# A minibinder for a DUF4287 domain-containing protein

Our target is a DUF4287 domain-containing protein from the Terrabacteria group.

Target sequence: MTRQKSFKQRVRTRMDKTGESYTAARAHLVGRGGEPTAPEPATTTAGPASERPAATPPTTAAISSRVSDEALRRGTGRGYDAWFALLDAWKATERTHTEMAAWLVGEHGVGGWWAQTVTVAYEQARGLRVPGQKKDGFSCTVSRTIDVPAERAFAAVAEEAGRERWLRGHALSVRTANAPKRLRADFDAGTRLAFEFTAKGPAKTVVALEHSKLADAEETARSKALWRERLGRLKALLEQDPS

Starting binder: SEEEERKYQKIYVKIAKKMAKILKVIAKSKNPEAKEKAKILILIKEYFSELGPIDEEDFNILKKLFDDVLKTAQ

Co-folded model of the target and the binder:
Amino acid sequence: MTRQKSFKQRVRTRMDKTGESYTAARAHLVGRGGEPTAPEPATTTAGPASERPAATPPTTAAISSRVSDEALRRGTGRGYDAWFALLDAWKATERTHTEMAAWLVGEHGVGGWWAQTVTVAYEQARGLRVPGQKKDGFSCTVSRTIDVPAERAFAAVAEEAGRERWLRGHALSVRTANAPKRLRADFDAGTRLAFEFTAKGPAKTVVALEHSKLADAEETARSKALWRERLGRLKALLEQDPS
Amino acid sequence: SEEEERKYQKIYVKIAKKMAKILKVIAKSKNPEAKEKAKILILIKEYFSELGPIDEEDFNILKKLFDDVLKTAQ
């Protein structure tokens, strides 16, 4: 999997589609993706914009902020710059985590604990495992509580006529269905959806969605925003219908 | 699939049990190396979980690190 598609190309594509400035288009594309979504509060009617739309949640702290260069030298015989240069020369950015750790142990005699520590530090420094990324592509999750029976929520997703009311403009092809609990589908541009419908009462269902096989972090952020909006339409639609 | 969901749930439970044991052991340990390793282990676990549900490969990595911390704390 390519971790770095041309970022500039993706920004330009968005500019062409939306008419946004480079700065605005870039800001949208650098958003974070792939986090589980907390259930929406039951009392929200019309959501205002987030109070802190520019703030980015903290990511996991870097290993280098906890393990000093001196501690690394004592444990492995080399500091960060030296290890990173060796890994770069070996083209570690094209290899797996397990291959890197095994190489450190086998070729350089690094103990197993330190091999994992150096590997994670390298991945963080080179951006090899970004938030939202899975080994077979990027993914995100979104969920929404809808005050209807699971059967109604399931049908609104599974049936094409139902989808036209809240998901117009997007292709969804059901691959498997286990009504009223689970549905797997193909979606736009070769991506995939996994829906889970969890009954929380006779007229209360949590609808959870995983959107996977996304190309990058920018597409993942766009997907998360799309699904938050479209599941909101689904909630409004279903809760306003009799029965 | 339903089998994949069960697999991730089993992994989640195993990690939670291992973390509880680590925290209990480290709270009683006087070994500063074990305490430092535990802090780094927590960072690695959180790093892996930012990438999505922890899969079998990442769990096997964590399992070896859990065992190392416990051995160091003895």
């Amino acid at each position: 999997m390519t971790r770095q598609k041309s970022f500039k190309q993706r920004v330009r594509t968005r500019m062409d589609k939306t008419g946004e400035s480079y700065t605005a288009a870039r800001a949208h594309l650098v958003g974070r993706g792939g986090e589980p979504t907390a259930p929406e509060p039951a009392t929200t009617t019309a959501g205002p914009a987030s109070e802190r739309p520019a703030a980015t949640p903290p990511t996991t702290a870097a290993i280098s902020s906890r393990v000093s260069d001196e501690a690394l030298r004592r444990g492995t015989g080399r500091g960060y710059d030296a290890w990173f240069a060796l890994l770069d020369a070996w083209k570690a950015t094209e290899r797996t985590h397990t291959e890197m750790a095994a190489w450190l142990v086998g070729e350089h005699g690094v103990g197993g604990w330190w091999a994992q520590t150096v590997t994670v530090a390298y991945e963080q420094a080179r951006g090899l495992r970004v938030p939202g990324q899975k080994k077979d592509g990027f993914s995100c999750t979104v969920s929404r509580t809808i005050d209807v029976p699971a059967e109604r929520a399931f049908a609104a997703v599974a049936e094409e006529a139902g989808r036209e009311r809240w998901l117009r403009g997007h292709a969804l092809s059901v691959r498997t269905a286990n009504a009223p609990k689970r549905l797997r589908a193909d979606f736009d541009a070769g991506t995939r959806l996994a829906f889970e419908f969890t009954a929380k009462g006779p007229a209360k269902t949590v609808v959870a969605l995983e959107h996977s096989k996304l190309a990058d972090a920018e597409e993942t952020a766009r997907s998360k925003a799309l699904w938050r909006e479209r599941l909101g339409r689904l909630k409004a639609l279903l809760e306003q219908d009799p029965s | 699939s339903e089998e994949e969901e069960r697999k991730y749930q089993k992994i989640y439970v195993k990690i939670a049990k291992k973390m509880a044991k680590i925290l209990k052991v480290i709270a009683k340990s006087k070994n500063p190396e074990a305490k430092e390793k535990a802090k780094i282990l927590i960072l690695i676990k959180e790093y892996f979980s930012e990438l999505g549900p922890i899969d079998e490969e990442d769990f096997n990595i964590l399992k070896k690190l859990f065992d190392d911390v416990l051995k160091t704390a003895q």

Every structure and every effect on binding here is a computed prediction, not a measurement.

## D58L

We begin in the binder's third helix, where D58 forms a salt bridge with target R129. Here's what D58L does: it raises predicted affinity. The leucine finds no lasting partner and the binder settles a little differently, so the contacts don't explain the gain. This variant becomes our reference, the design to beat.

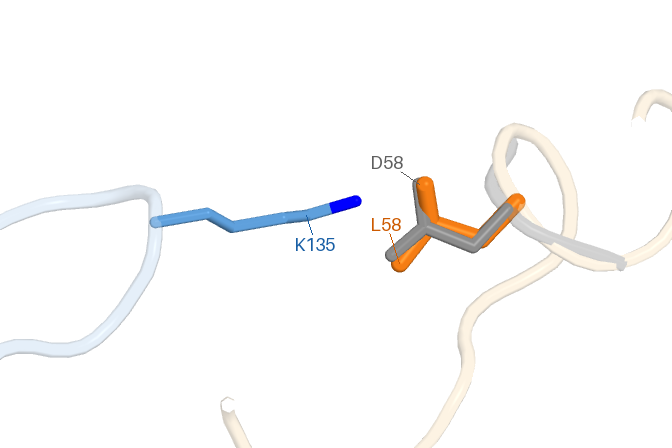
D58L near target K135, with the old side chain in gray, the new one in orange and target residues in blue. The close-ups each come from a single predicted structure, whose polar contacts are dashed; some don't hold up in repeat predictions, and the text doesn't count them.

## L43P

In the binder's second helix, L43 rests against target I63 and R66. For L43P, the prediction is a steep decline from the reference. Proline reaches the same partners, but the binder moves. Lacking a backbone NH, proline probably distorts the helix. We keep leucine.

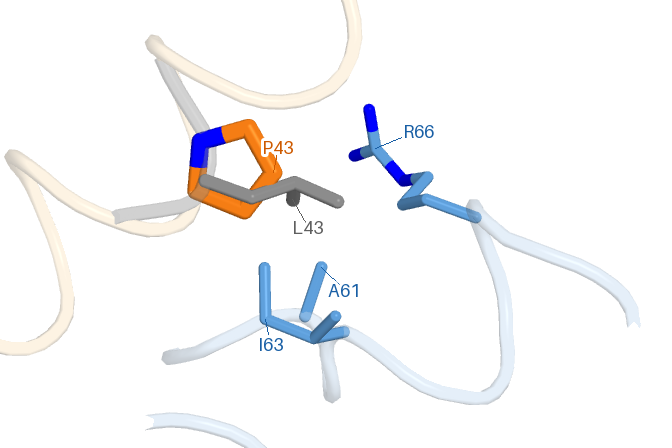
L43P with target A61, I63 and R66.

## D68F

Binder D68, late in the third helix, lies against target W113. Carrying D68F, the binder is predicted to bind better than the reference. The partner is still W113, but an aromatic ring likely suits tryptophan's broad, nonpolar face better than a carboxylate, which prefers water. This is our new reference.

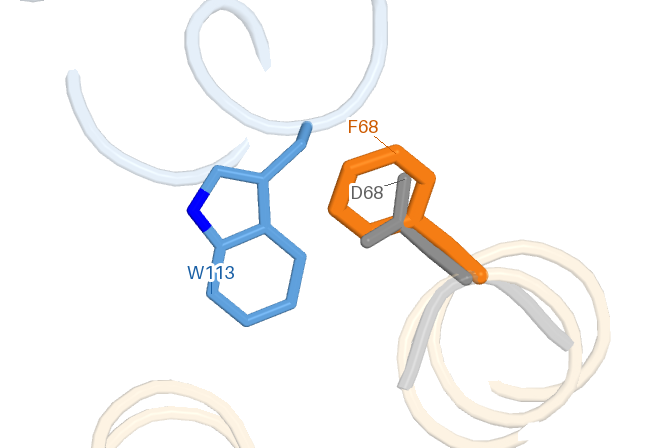
D68F beside target W113.

## K39E, L41A and F68D

Binder K39 touches target R66 despite their like charges, while L41 and F68 both contact target W113. Together, these replacements lower predicted affinity. E39 and A41 hold no contacts, and D68 only grazes W113. New contacts appear elsewhere, but binder V69 leaves W113 and binder E36 loses its salt bridge to R66. Thinner coverage of the tryptophan is a plausible cause, though we can't single out one replacement. The reference stands.

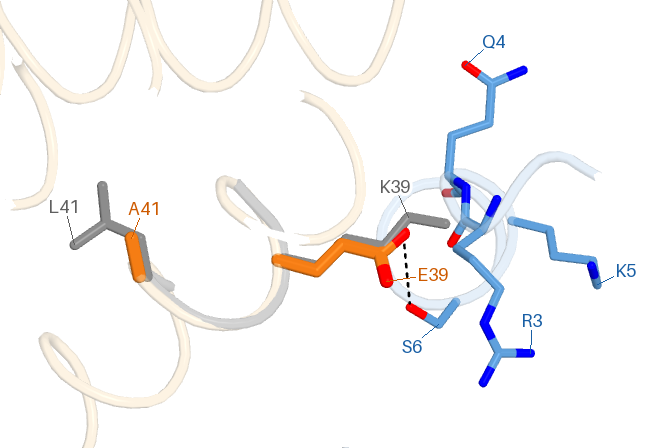
K39E and L41A with target R3, Q4, K5 and S6.

## E50P, G52Q and F68A

Binder E50, in the second helix, has no regular partner here. G52, in the following loop, brushes target T141, and F68 covers target W113. The forecast is a large drop from the reference, with no reliable placement on the target. A helical proline, a stiffer loop or the missing ring could each contribute. We keep none of them.

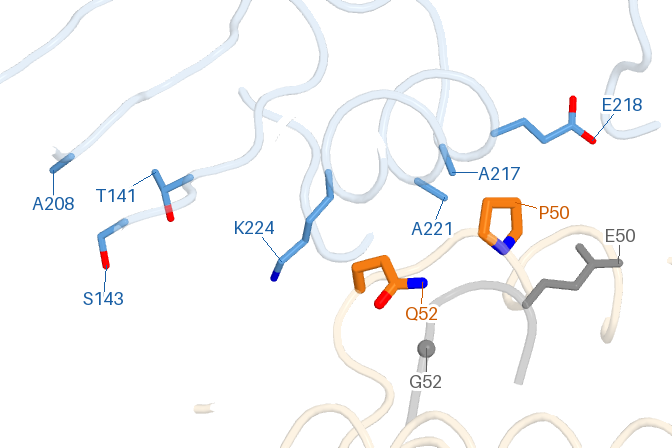
E50P and G52Q with target residues including T141, S143 and K224.

## Y8K, Y47V and I61E

Y8, in the binder's first helix, makes no consistent contact. In this reference, Y47 lies against target V120, Q124 and R129 and hydrogen-bonds to E123, while binder I61 touches target Q116. With these replacements, modelled binding is severely impaired, and the binder has no convincing position. Valine lacks tyrosine's reach and hydroxyl, and glutamate puts charge on a nonpolar contact, so either may be responsible. We set this variant aside.

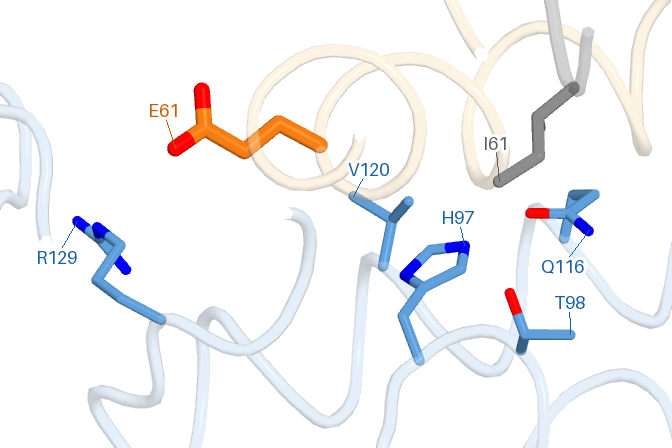
I61E overlaid on the reference complex, with target H97, T98, Q116, V120 and R129.

## L41A

Now we take L41A alone, shortening a second-helix leucine that touches target W113. Here's the effect: predicted affinity falls sharply. Alanine loses that contact, the binder moves, and its E36 and K39 both part from target R66. In this background, the leucine may help seat the helix. The reference is unchanged.

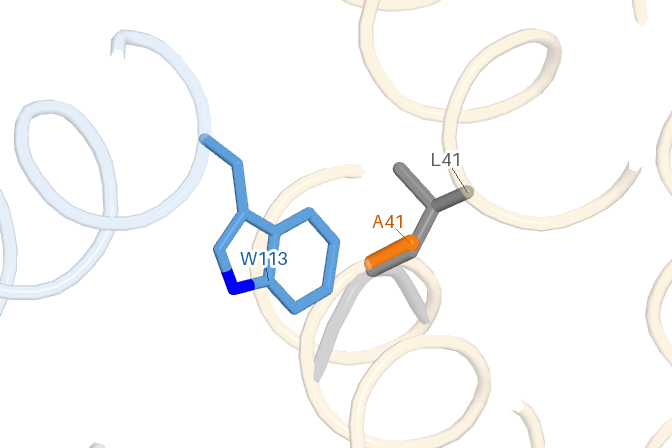
L41A near target W113.

## E46D

Binder E46, also in the second helix, has no persistent partner. The prediction for E46D is no real departure from the reference. Aspartate just reaches target T60, and binder L51 trades target R129 for V130. Keeping the charge at a peripheral position probably changes little. We stay with the reference.

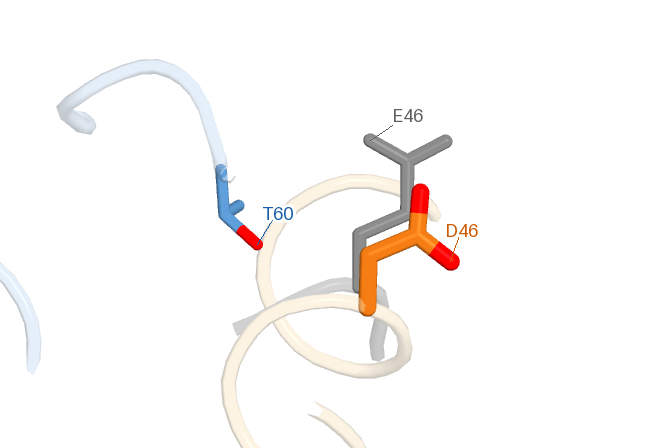
E46D near target T60.

## D55R

D55 sits in the loop before the binder's third helix, without a stable target contact. Carrying D55R, the binder is expected to bind far more weakly, and it can't be placed with confidence. No lost contact accounts for this. Perhaps aspartate stabilizes the start of the helix, or arginine is unwelcome near target K134. We keep aspartate.

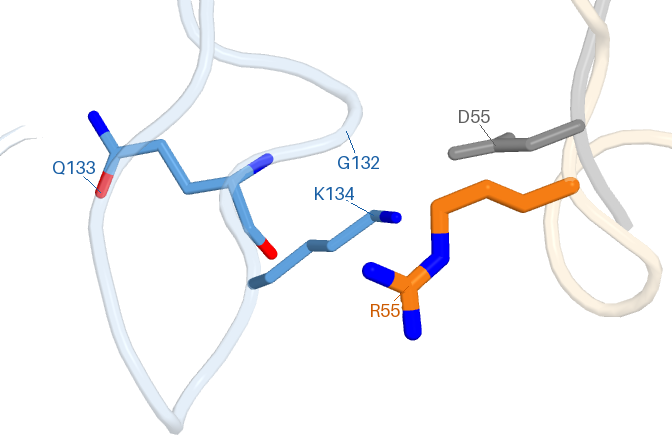
D55R overlaid on the reference complex, with target G132, Q133 and K134.

## I40H

From the second helix, binder I40 nestles against target V67 and W113. I40H greatly reduces predicted affinity. Histidine keeps both partners and adds target W114, but the binder shifts and its E36 and K39 lose target R66. A polar, flat ring likely fits this hydrophobic spot poorly. Isoleucine stays.

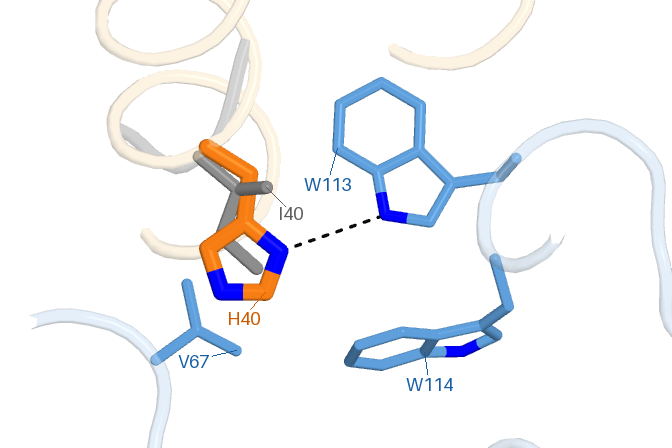
I40H with target V67, W113 and W114.

## K37L, L43W and I44Y

All three positions lie along the binder's second helix: K37 meets target W113, L43 meets I63 and R66, and I44 meets V120. The computed verdict is a decline from the reference. The old partners remain, W43 adds target V120, and Y44 adds target I63, W113 and hydrogen bonds to T117. Yet the binder adopts a different orientation, which suggests that the added bulk doesn't fit the original one. We leave these replacements behind.

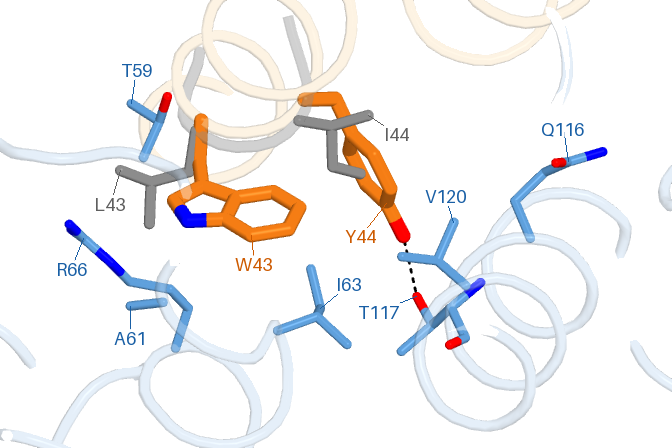
L43W and I44Y with target residues including I63, R66, T117 and V120.

## L51Q, L65Y and F68L

Binder L51, at the end of the second helix, contacts target R129 and P131. On the third helix, L65 touches target W113 and Q116, and F68 touches W113. This variant is predicted to bind much less well than the reference. Y65 gains a hydrogen bond to the backbone of target G112, but Q51 only skims R129 and V130, and L68 hardly reaches W113. The weakened packing may outweigh the new bond. The reference holds.

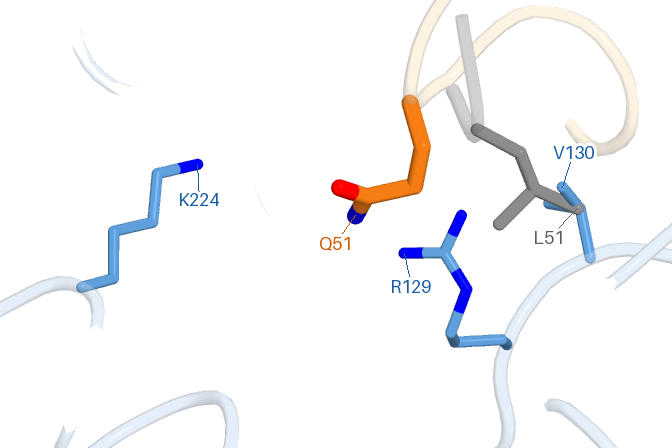
L51Q with target R129, V130 and K224.

## E36L

Binder E36, early in the second helix, forms the salt bridge with target R66. Here's what E36L does: it cuts predicted affinity drastically, leaving no trustworthy arrangement of the pair. Leucine cannot balance arginine's charge, so the bridge likely helps anchor this end of the helix. We keep glutamate.

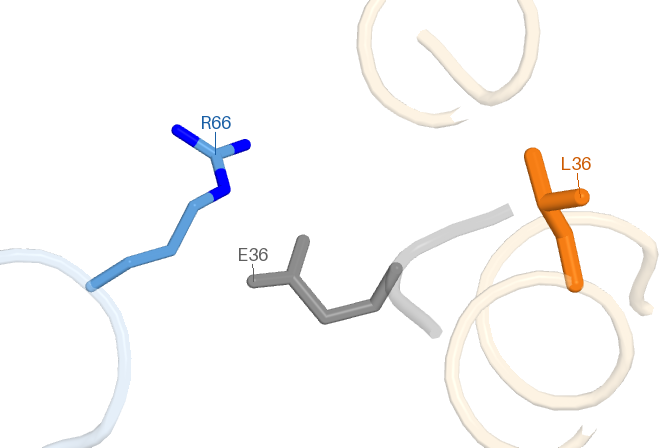
E36L overlaid on the reference complex, with target R66.

## F48M

Farther along that helix, binder F48 leans on target H97. For F48M, the forecast is far below the reference, and the binder's position becomes uncertain. Methionine is hydrophobic too, so the ring's rigid shape may be what counts, at the interface or within the binder itself. Phenylalanine stays.

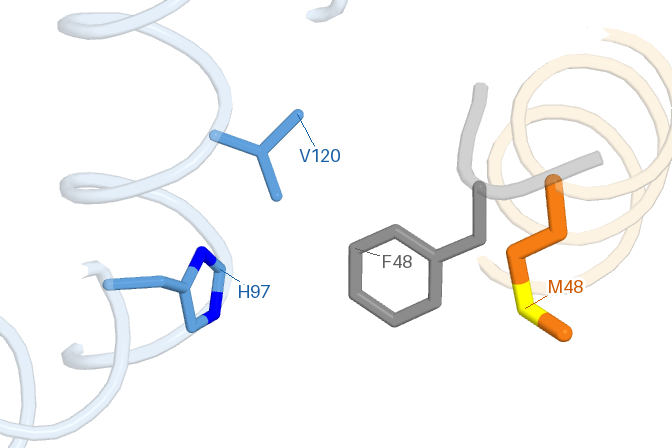
F48M overlaid on the reference complex, with target H97 and V120.

## E5R, L41A and E46D

Binder E5, in the first helix, and E46 have no regular partners, while L41 touches target W113. Carrying all three replacements, the binder improves on the reference in predicted binding. R5 has no lasting contact, A41 grazes W113, and D46 grazes target T60. As the binder shifts, its E57 gains a salt bridge to target R129 and its I61 reaches target H97. Meanwhile, binder F48 leaves H97, and Y47 and E57 lose their hydrogen bonds to target E123 and T98.

Remember that, in the predictions, L41A alone hurts badly and E46D alone is neutral. It's tempting to credit E5R, but we never see it alone, and the gain may depend on the combination. This variant becomes the reference.

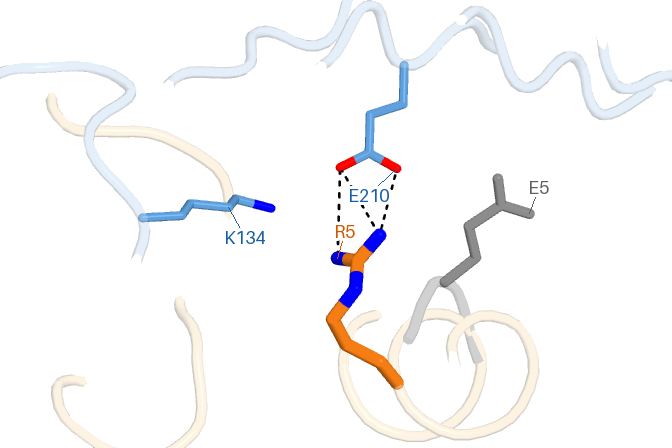
E5R with target K134 and E210.

## D46E, L51A and F68L

Binder D46 brushes target T60. L51 contacts target R129 and P131 and shares a backbone hydrogen bond with G132, and F68 lies against target G112 and W113. These replacements lower predicted affinity substantially. E46 still brushes T60, but A51 loses its partners, L68 scarcely meets W113, and binder E57 loses its bridge to R129. Shrinking two well-separated hydrophobic contacts is the likely cost, though we can't apportion it. We keep the reference.

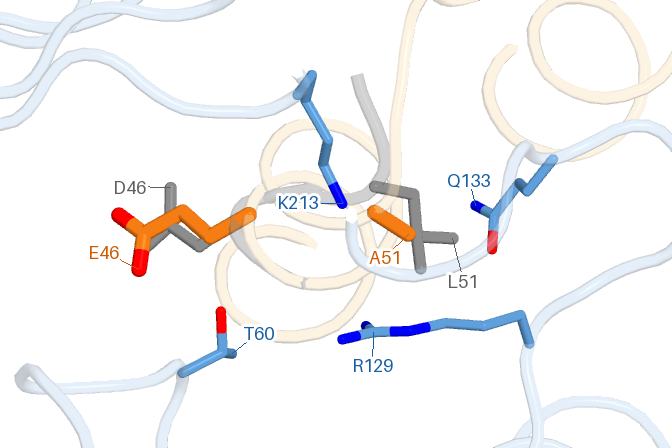
L51A and D46E with target T60, R129, Q133 and K213.

## K18S

K18, in the binder's first helix, has no sustained contact with the target. The prediction for K18S is essentially level with the reference. Serine makes no contact either, so the position probably matters little to the interface. We retain lysine.

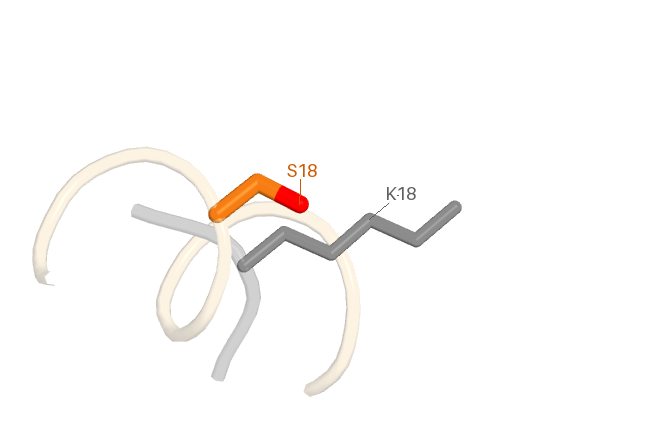
K18S, with no target residue close enough to be drawn.

## What this target wants

The best design carries D58L, D68F, E5R, L41A and E46D. It has a confidently modelled interface and is predicted to bind far better than the starting binder.

Final binder: SEEERRKYQKIYVKIAKKMAKILKVIAKSKNPEAKEKAKIAILIKDYFSELGPIDEELFNILKKLFDFVLKTAQ

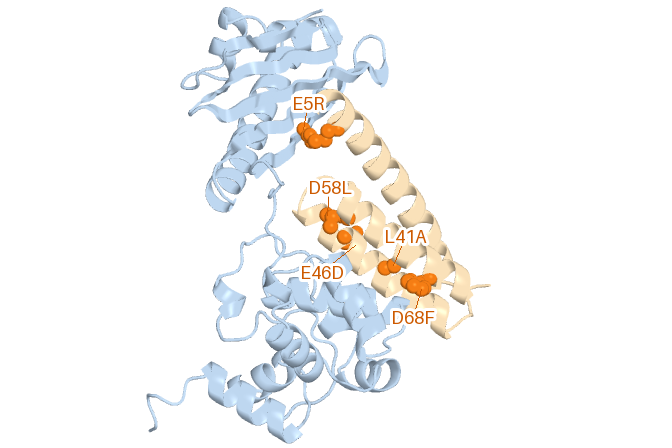
The final complex, with the target in pale blue, the binder in pale orange and the side chains that differ from the start as orange spheres.

The predictions favor nonpolar cover for target W113, supplied by binder I40, L65, F68, V69 and the stem of K37. Single replacements support an aliphatic residue at 40 and an aromatic ring over aspartate at 68. Along the second helix, they support keeping L43 by target I63 and R66, and phenylalanine at 48. Binder I44 and Y47 against target V120, L51 against P131 and I61 against H97 extend the interface, though our evidence there comes only from combined replacements.

Among charges, the predictions favor an acidic residue at binder position 36, facing target R66, and aspartate over arginine at 55. The final model also pairs binder E57, E3, R6 and K10 with target R129, R184, E210 and E196, respectively, though none is tested directly. Not every salt bridge is needed, as D58L shows.

Finally, the predictions argue against proline in the second helix, a polar ring at 40, and combinations that enlarge 43 and 44 or shrink 68. More contacts need not mean better predicted binding, and a replacement such as L41A has to be judged in the company it keeps.